Interviewer: The target is a metallopeptidase family protein from Acidobacteriota, possibly just one domain of it: MTRASRIPPREFESLVEEALAAVPERFRRYLENVVVVVEEEPSDEDFGETDTPDDHELFGIFRGAPYFDRQRFISDLPGQIAVFRGPILRSCETRGEAVREIRDTVVHELGHVLGLDDEEMPY

The starting minibinder is: NSPYSPSEQVLILHPLMVERMTEAIEIVLGLSSFEDQLDAYNALKASSIEAIRKKAEEFKVSPLITKQMVQILERDFDKFLKYLEEQNQ

Folding the sequences together gives this model.
Amino acid sequence: MTRASRIPPREFESLVEEALAAVPERFRRYLENVVVVVEEEPSDEDFGETDTPDDHELFGIFRGAPYFDRQRFISDLPGQIAVFRGPILRSCETRGEAVREIRDTVVHELGHVLGLDDEEMPY
Amino acid sequence: NSPYSPSEQVLILHPLMVERMTEAIEIVLGLSSFEDQLDAYNALKASSIEAIRKKAEEFKVSPLITKQMVQILERDFDKFLKYLEEQNQ
Repeated sequence: MTRASRIPPREFESLVEEALAAVPERFRRYLENVVVVVEEEPSDEDFGETDTPDDHELFGIFRGAPYFDRQRFISDLPGQIAVFRGPILRSCETRGEAVREIRDTVVHELGHVLGLDDEEMPY
Repeated sequence: NSPYSPSEQVLILHPLMVERMTEAIEIVLGLSSFEDQLDAYNALKASSIEAIRKKAEEFKVSPLITKQMVQILERDFDKFLKYLEEQNQ
């Protein structure tokens, strides 16, 4: 069992792929025009946009606005969900925990895109 | 490591995806038989995915981003194929 603190950036991308495969089917259609990206740490701007207290970790953020395809077959510019490697790995002890946290982070950010309050979030 | 942020990497690939899909639709719909349309569709889908991957390599786009952008393009092509099949009945 690999300790989460030893997971380098390229391997963390593999954890994101595993997490995306584990997203429940009922949420997958909302990811069709969304790209999940990895960043090391949130910026001050990221904290300001989420109302996250400065003494709390921010695991992810949605950037962009969903919009419908202008043509029937050509997707518009995808929205982005950034997941923050630093905060996530600091909160996890094992690789399995990190995969689940990434999955939960992605689903949580989809809830914001869908207009859910934090109290209504599935995670 | 790419000198481009994740957002910049998406912006590097997306216009090529739009261009390739637009061209593929125009070429395929210009053909009169379904057999010719399907042959062109398969060739253009394959070459378009390859073009995205070559650009991703050139600009050092992360494998995670490249895979997801290719999946979006694949889904766009799949929607177009379903349309062609519906028109052919």

Designer: All structures and binding outcomes here are computed, and none is measured.

Interviewer: The first trial puts glutamate in place of the binder's Lys79, a helix 3 residue that grazes the target's Arg72 and Phe73. What happens?

Designer: Computed binding goes up, and the change is kept. Glu79 only brushes the target's Arg70 and Phe73, but a negative charge probably suits this arginine-bearing loop better than a positive one. The binder's His14 also gains hydrogen bonds to the backbone of target Ser75 and Asp76, and its Met21 now rests against Phe73.

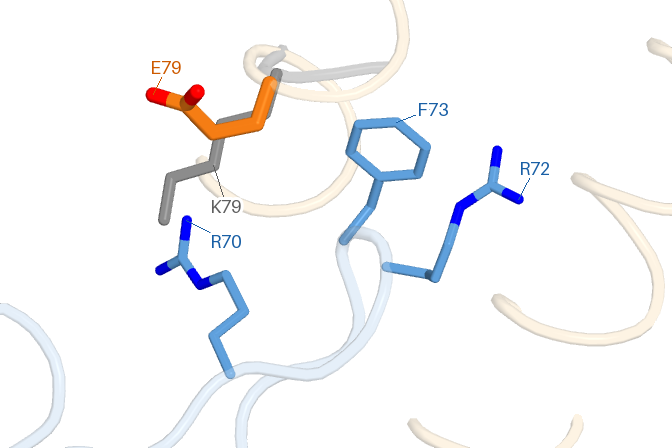
Glutamate in place of Lys79 near target Arg70, Arg72 and Phe73, with the old side chain gray, the new one orange and target residues blue. In every panel, a dashed line is a polar contact in that particular model; the description keeps to bonds found in a majority of the models.

Interviewer: What about glutamine in place of Met69, glutamate in place of Asp76 and leucine in place of Phe80? On the target, Met69 touches Pro78 and Phe80 touches Phe73, while Asp76 forms a salt bridge with Arg70, lies along Phe73 to Ser75 and hydrogen-bonds to Ser75.

Designer: Together they are predicted to destabilize the complex severely, so they are dropped. No reliable binding arrangement emerges. Disturbing two hydrophobic contacts and a polar network at once may be too much, but no single change can be blamed.

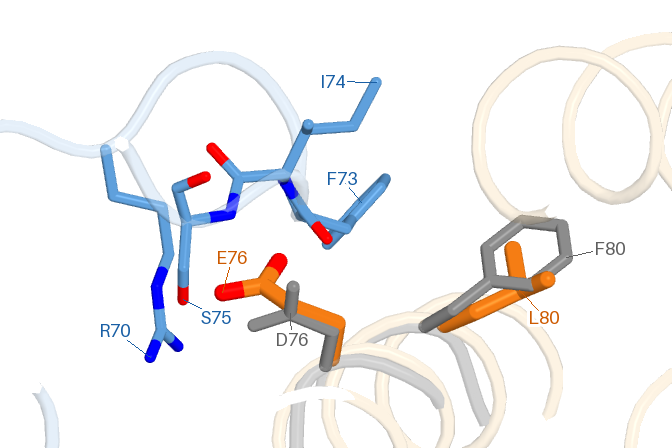
Glutamate at 76 and leucine at 80, overlaid on the earlier pose beside target Arg70, Phe73, Ile74 and Ser75.

Interviewer: And lysine in place of Asn1, at the binder's tip, which makes no lasting contact with the target?

Designer: That is predicted to diminish binding, and Asn1 stays. The lysine makes no lasting contact either, so the contacts leave this result unexplained.

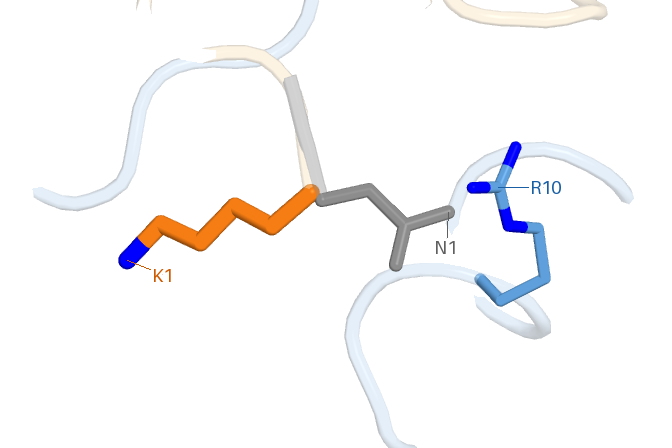
Lysine in place of Asn1, shown with target Arg10.

Interviewer: In helix 1, Thr22 just reaches the target's Ile74. How does arginine fare there?

Designer: Predicted affinity decreases, so the threonine remains. Arg22 hydrogen-bonds to the target's Gln71, but the contacts that His14 and Met21 gained in the first trial disappear. The new bond apparently does not make up for them.

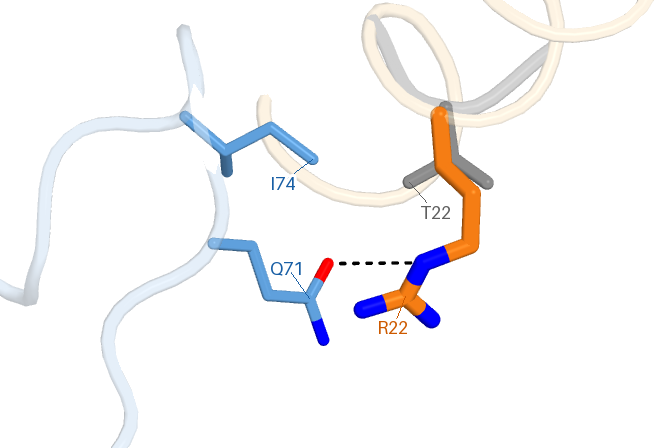
Arginine in place of Thr22, with target Gln71 and Ile74.

Interviewer: What does alanine do in place of Pro63, which lightly touches the target's Arg10 and Glu13 from the start of helix 3?

Designer: Computed binding is about the same, and the change is not adopted. Ala63 still skims Glu13, while the binder's Ser62 loses its hydrogen bond to that residue. Neither the proline ring nor that bond seems essential.

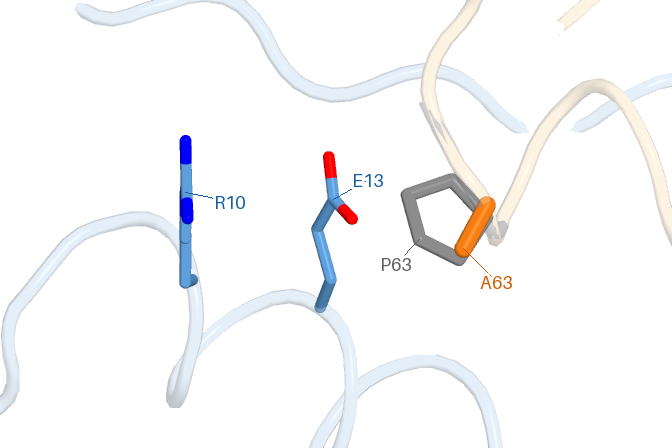
Alanine in place of Pro63, with target Arg10 and Glu13.

Interviewer: Another trial combines leucine in place of Pro6, aspartate in place of Ser7 and glutamate in place of Gln68. Pro6 sits against target Val37, Ser7 hydrogen-bonds to target Gln80, and Gln68 touches target Val35 while bonding to the backbone of Val36. What follows?

Designer: The variant is predicted to bind far worse and is discarded. It has no dependable pose from which to read contacts. Glutamate lacks the amide hydrogens that glutamine can donate to a backbone carbonyl, which may matter, though the other changes could contribute as well.

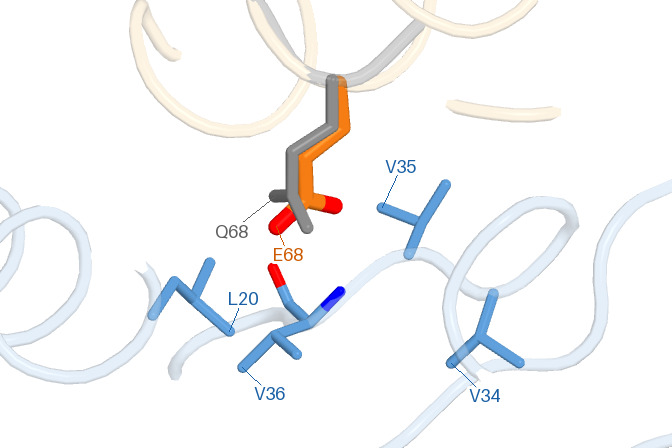
Glutamate in place of Gln68, overlaid on the earlier pose with target Leu20 and Val34 to Val36.

Interviewer: The binder's Leu64 nestles against Glu13 and Val16 on a target helix. What if isoleucine takes its place?

Designer: Computed binding goes down sharply, so leucine stays. Ile64 keeps both contacts and adds the target's Glu17, yet His14 loses two backbone hydrogen bonds and Ser62 loses its bond to Glu13. Isoleucine branches closer to the main chain, and that shape may shift how the binder sits.

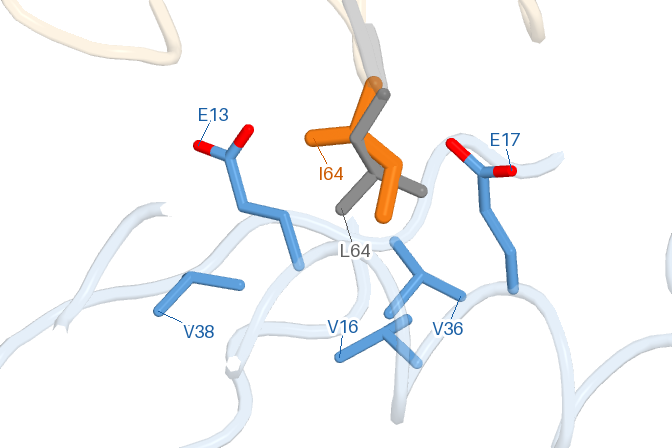
Isoleucine in place of Leu64, among target Glu13, Val16, Glu17, Val36 and Val38.

Interviewer: In helix 1, take isoleucine in place of Val10, glutamate in place of Leu11 and alanine in place of Gly30. Val10 contacts target Pro78, Leu11 contacts target Leu77, and Gly30 has no steady partner. How does that turn out?

Designer: The combination is predicted to boost binding and becomes the best design so far. Ile10 reaches the target's Val35 and Gln80 as well as Pro78, Glu11 only grazes Leu77, and Ala30 remains out of contact. Elsewhere, the binder's Met17 and Asp76 gain contacts with target Ile74, while Ile25 loses its own and His14 gives up two hydrogen bonds. Fuller packing at 10 could help, as could alanine's preference for helices, but their effects cannot be separated.

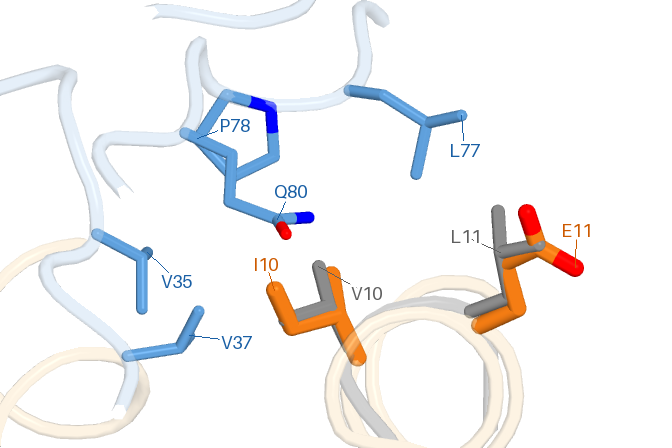
Isoleucine at 10 and glutamate at 11, with target Val35, Val37, Leu77, Pro78 and Gln80.

Interviewer: How about isoleucine in place of Val61, in a binder loop with no regular target contact?

Designer: Predicted affinity is essentially unchanged, and valine is retained. Ile61 also stays clear of the target, so its extra carbon presumably has nothing to bind.

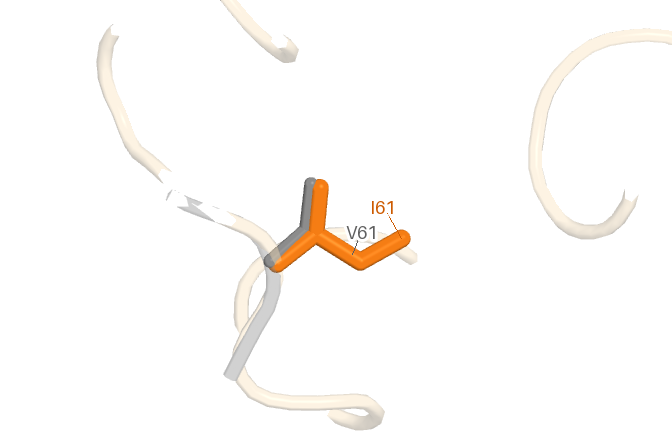
Close-up of isoleucine in place of the binder's Val61.

Interviewer: Back at Leu64, against the target's Glu13 and Val16, what does methionine do?

Designer: It is predicted to bind worse and is set aside. Met64 keeps those partners and extends to target Val36 and Val38. His14 and Ile25 recover their lost contacts, but Met17 and Asp76 lose their new ones with Ile74, and Ser62 its bond to Glu13. Both replacements at 64 touch more residues than leucine, which suggests that fit matters more than reach here.

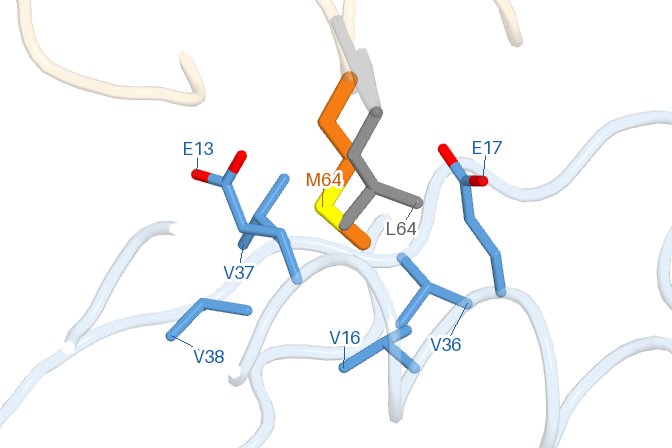
Methionine in place of Leu64, with target Glu13, Val16, Glu17 and Val36 to Val38.

Interviewer: Leu29, near the end of helix 1, has no consistent contact with the target. What comes of glutamate in its place?

Designer: Predicted affinity increases, and this is carried forward. Glu29 forms a salt bridge with the target's Arg72, the likely source of the gain, and the binder's Ile25 now leans on that arginine too. His14 regains its bonds to the backbone of target Ser75 and Leu77, although Met17 and Asp76 lose their recent contacts with Ile74.

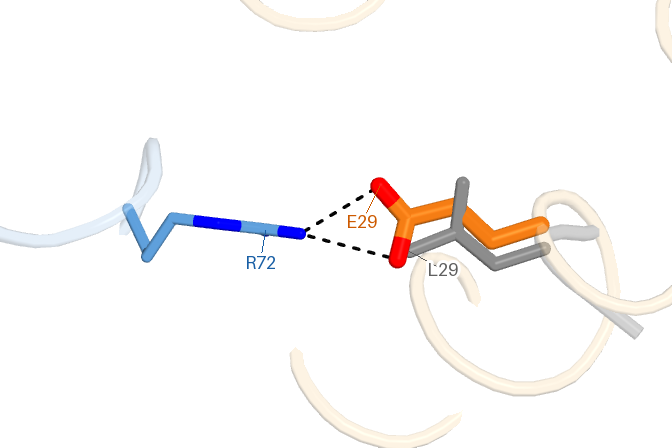
Glutamate in place of Leu29, with target Arg72.

Interviewer: The binder's Gln68 now lies against target Val35 and Val36 and hydrogen-bonds to the Val36 backbone. What about asparagine in its place?

Designer: This is predicted to destabilize the complex greatly, so glutamine stays. Asn68 keeps the hydrogen bond and the Val35 contact but no longer packs against Val36, and Leu64 loses a backbone bond to target Glu13. With one carbon fewer, the side chain probably cannot bond to the strand and fill the space beside it at once.

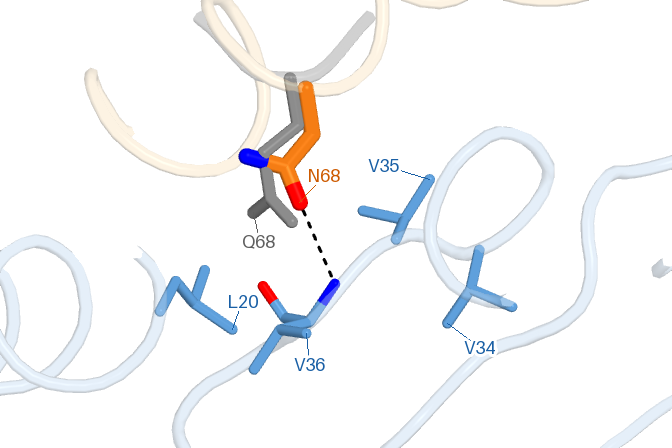
Asparagine in place of Gln68, with target Leu20 and Val34 to Val36.

Interviewer: Then comes phenylalanine in place of Glu11, tyrosine in place of Gln68 and glutamate in place of Phe80. The old residues touch the target's Leu77, its Val35 and Val36, and its Phe73, respectively. What is the result?

Designer: Computed binding goes down steeply, and none of the changes is kept. Phe11 and Glu80 find no steady partner. Tyr68 touches target Leu20 and Val35 but lacks the bond to Val36, and His14 loses two backbone bonds. A few contacts appear elsewhere, apparently too little compensation, though the cost cannot be pinned on one change.

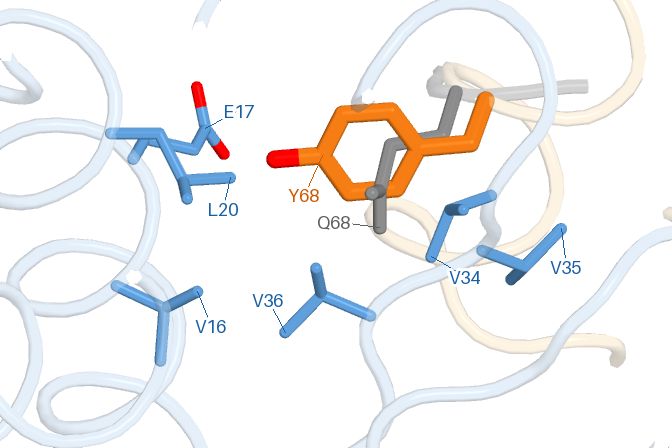
Tyrosine in place of Gln68, with target Val16, Glu17, Leu20 and Val34 to Val36.

Interviewer: The binder's Arg75 rests on target Glu32 and hydrogen-bonds to its backbone. How does lysine compare?

Designer: It is predicted to bind about equally well, and arginine remains. Lys75 keeps the packing without the hydrogen bond, so that bond probably adds little.

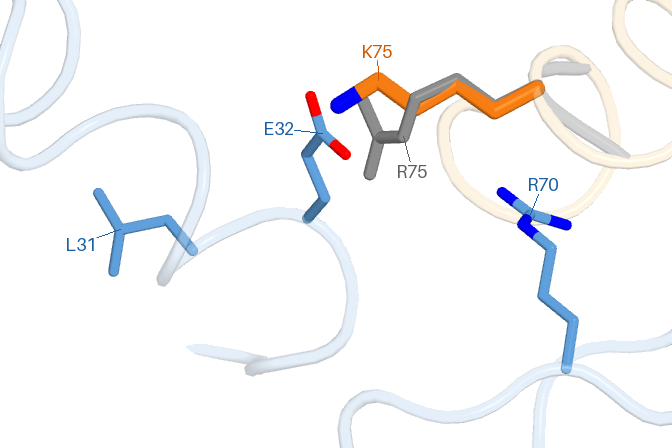
Lysine in place of Arg75, with target Leu31, Glu32 and Arg70.

Interviewer: And tyrosine in place of that same Arg75, against Glu32?

Designer: Again computed binding holds level, and the change is not taken up. Tyr75 lies against target Glu32 and Arg70, while Glu11 loses its contact with Leu77 and Leu64 its backbone bond to Glu13. Position 75 does not appear to need a positive charge.

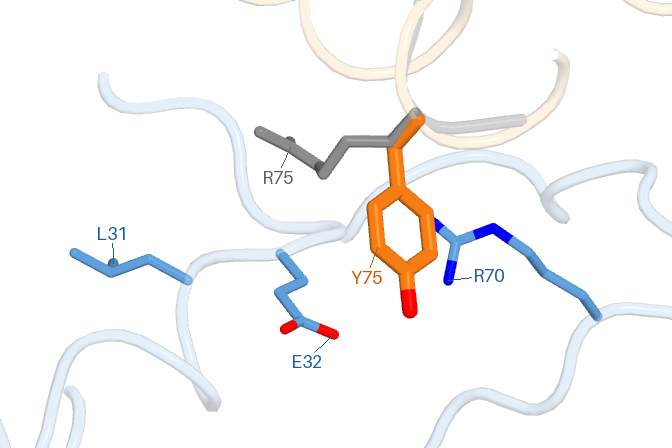
Tyrosine in place of Arg75, with target Leu31, Glu32 and Arg70.

Interviewer: What does arginine do in place of Gln68, with its contacts to target Val35 and Val36?

Designer: It is predicted to diminish binding, so Gln68 stays. Arg68 still touches Val35 but bonds to the backbone of target Leu31, Glu32 and Val34 instead of Val36. Ser62 and Leu64 both lose their bonds to Glu13. As with asparagine, the snug hold on Val36 is gone, and extra hydrogen bonds seem not to replace it.

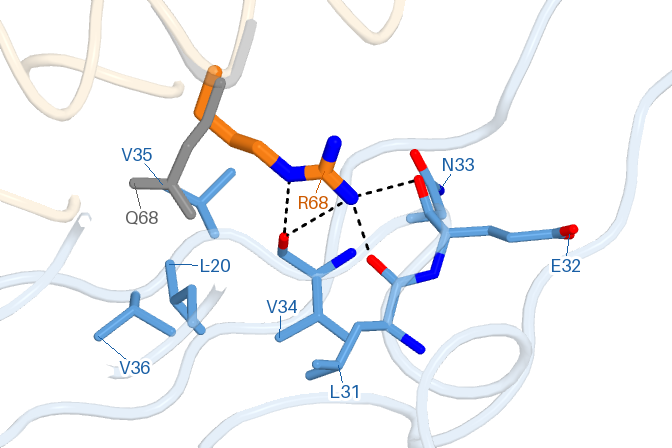
Arginine in place of Gln68, with target Leu20 and Leu31 to Val36.

Interviewer: And phenylalanine in place of the binder's Tyr83, which contacts the target's Phe73?

Designer: Predicted affinity hardly moves, and tyrosine is retained. Phe83 keeps that contact, suggesting the hydroxyl is dispensable. The binder's Met21 picks up Phe73, while Glu11 loses touch with Leu77.

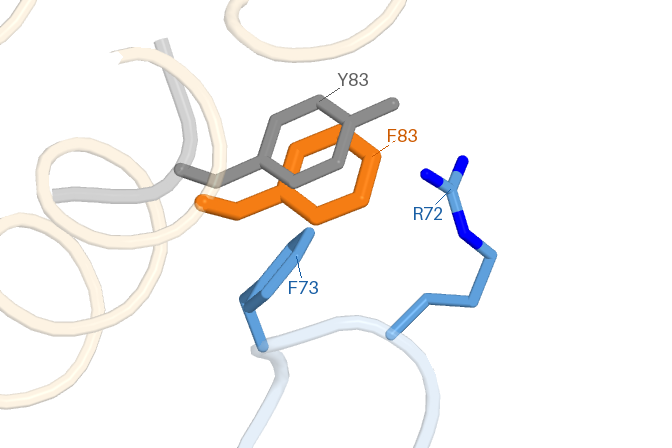
Phenylalanine in place of Tyr83, with target Arg72 and Phe73.

Interviewer: Which design comes out best overall?

Designer: The one carrying Ile10, Glu11, Glu29, Ala30 and Glu79. It is predicted to bind far better than the start, with a confidently modelled interface. Its sequence is: NSPYSPSEQIEILHPLMVERMTEAIEIVEALSSFEDQLDAYNALKASSIEAIRKKAEEFKVSPLITKQMVQILERDFDEFLKYLEEQNQ

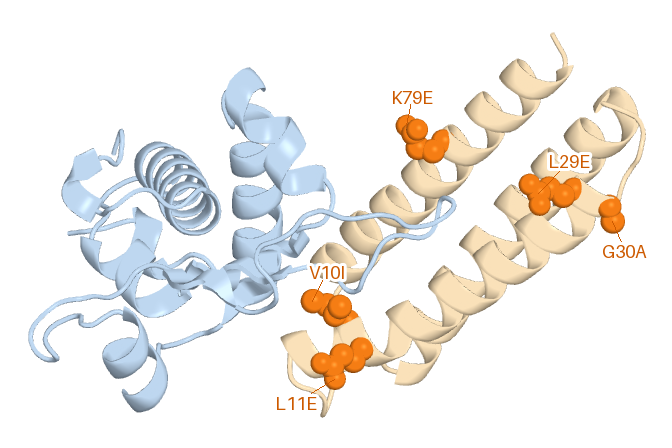
The whole final complex, with the target pale blue, the binder pale orange and side chains that differ from the start as orange spheres.

Interviewer: What does this target want from a binder?

Designer: The predictions favor two helices covering the target's strand around Val36 and its loop from Arg70 to Pro78. The clearest preferences in the binder are glutamine at 68, packing and bonding at Val36, and leucine at 64, against Glu13 and Val16. Acidic side chains are favored near the loop's arginines: Glu29 pairs with Arg72, Asp76 pairs with Arg70, and Glu79 sits close by.

In the model, hydrophobic side chains carry much of the rest, though most are not tested singly. Binder positions 10, 69 and 72 meet Pro78, positions 18, 21 and 25 meet Ile74, and aromatic rings at 80 and 83 meet Phe73. His14 adds hydrogen bonds to the loop's backbone. Positions 61, 63 and 75 tolerate the changes tried, as does 83 with its ring preserved.

The predictions argue against reshaping 64 or 68, against arginine at 22 or lysine at 1, and against assuming that more contacts mean a better fit.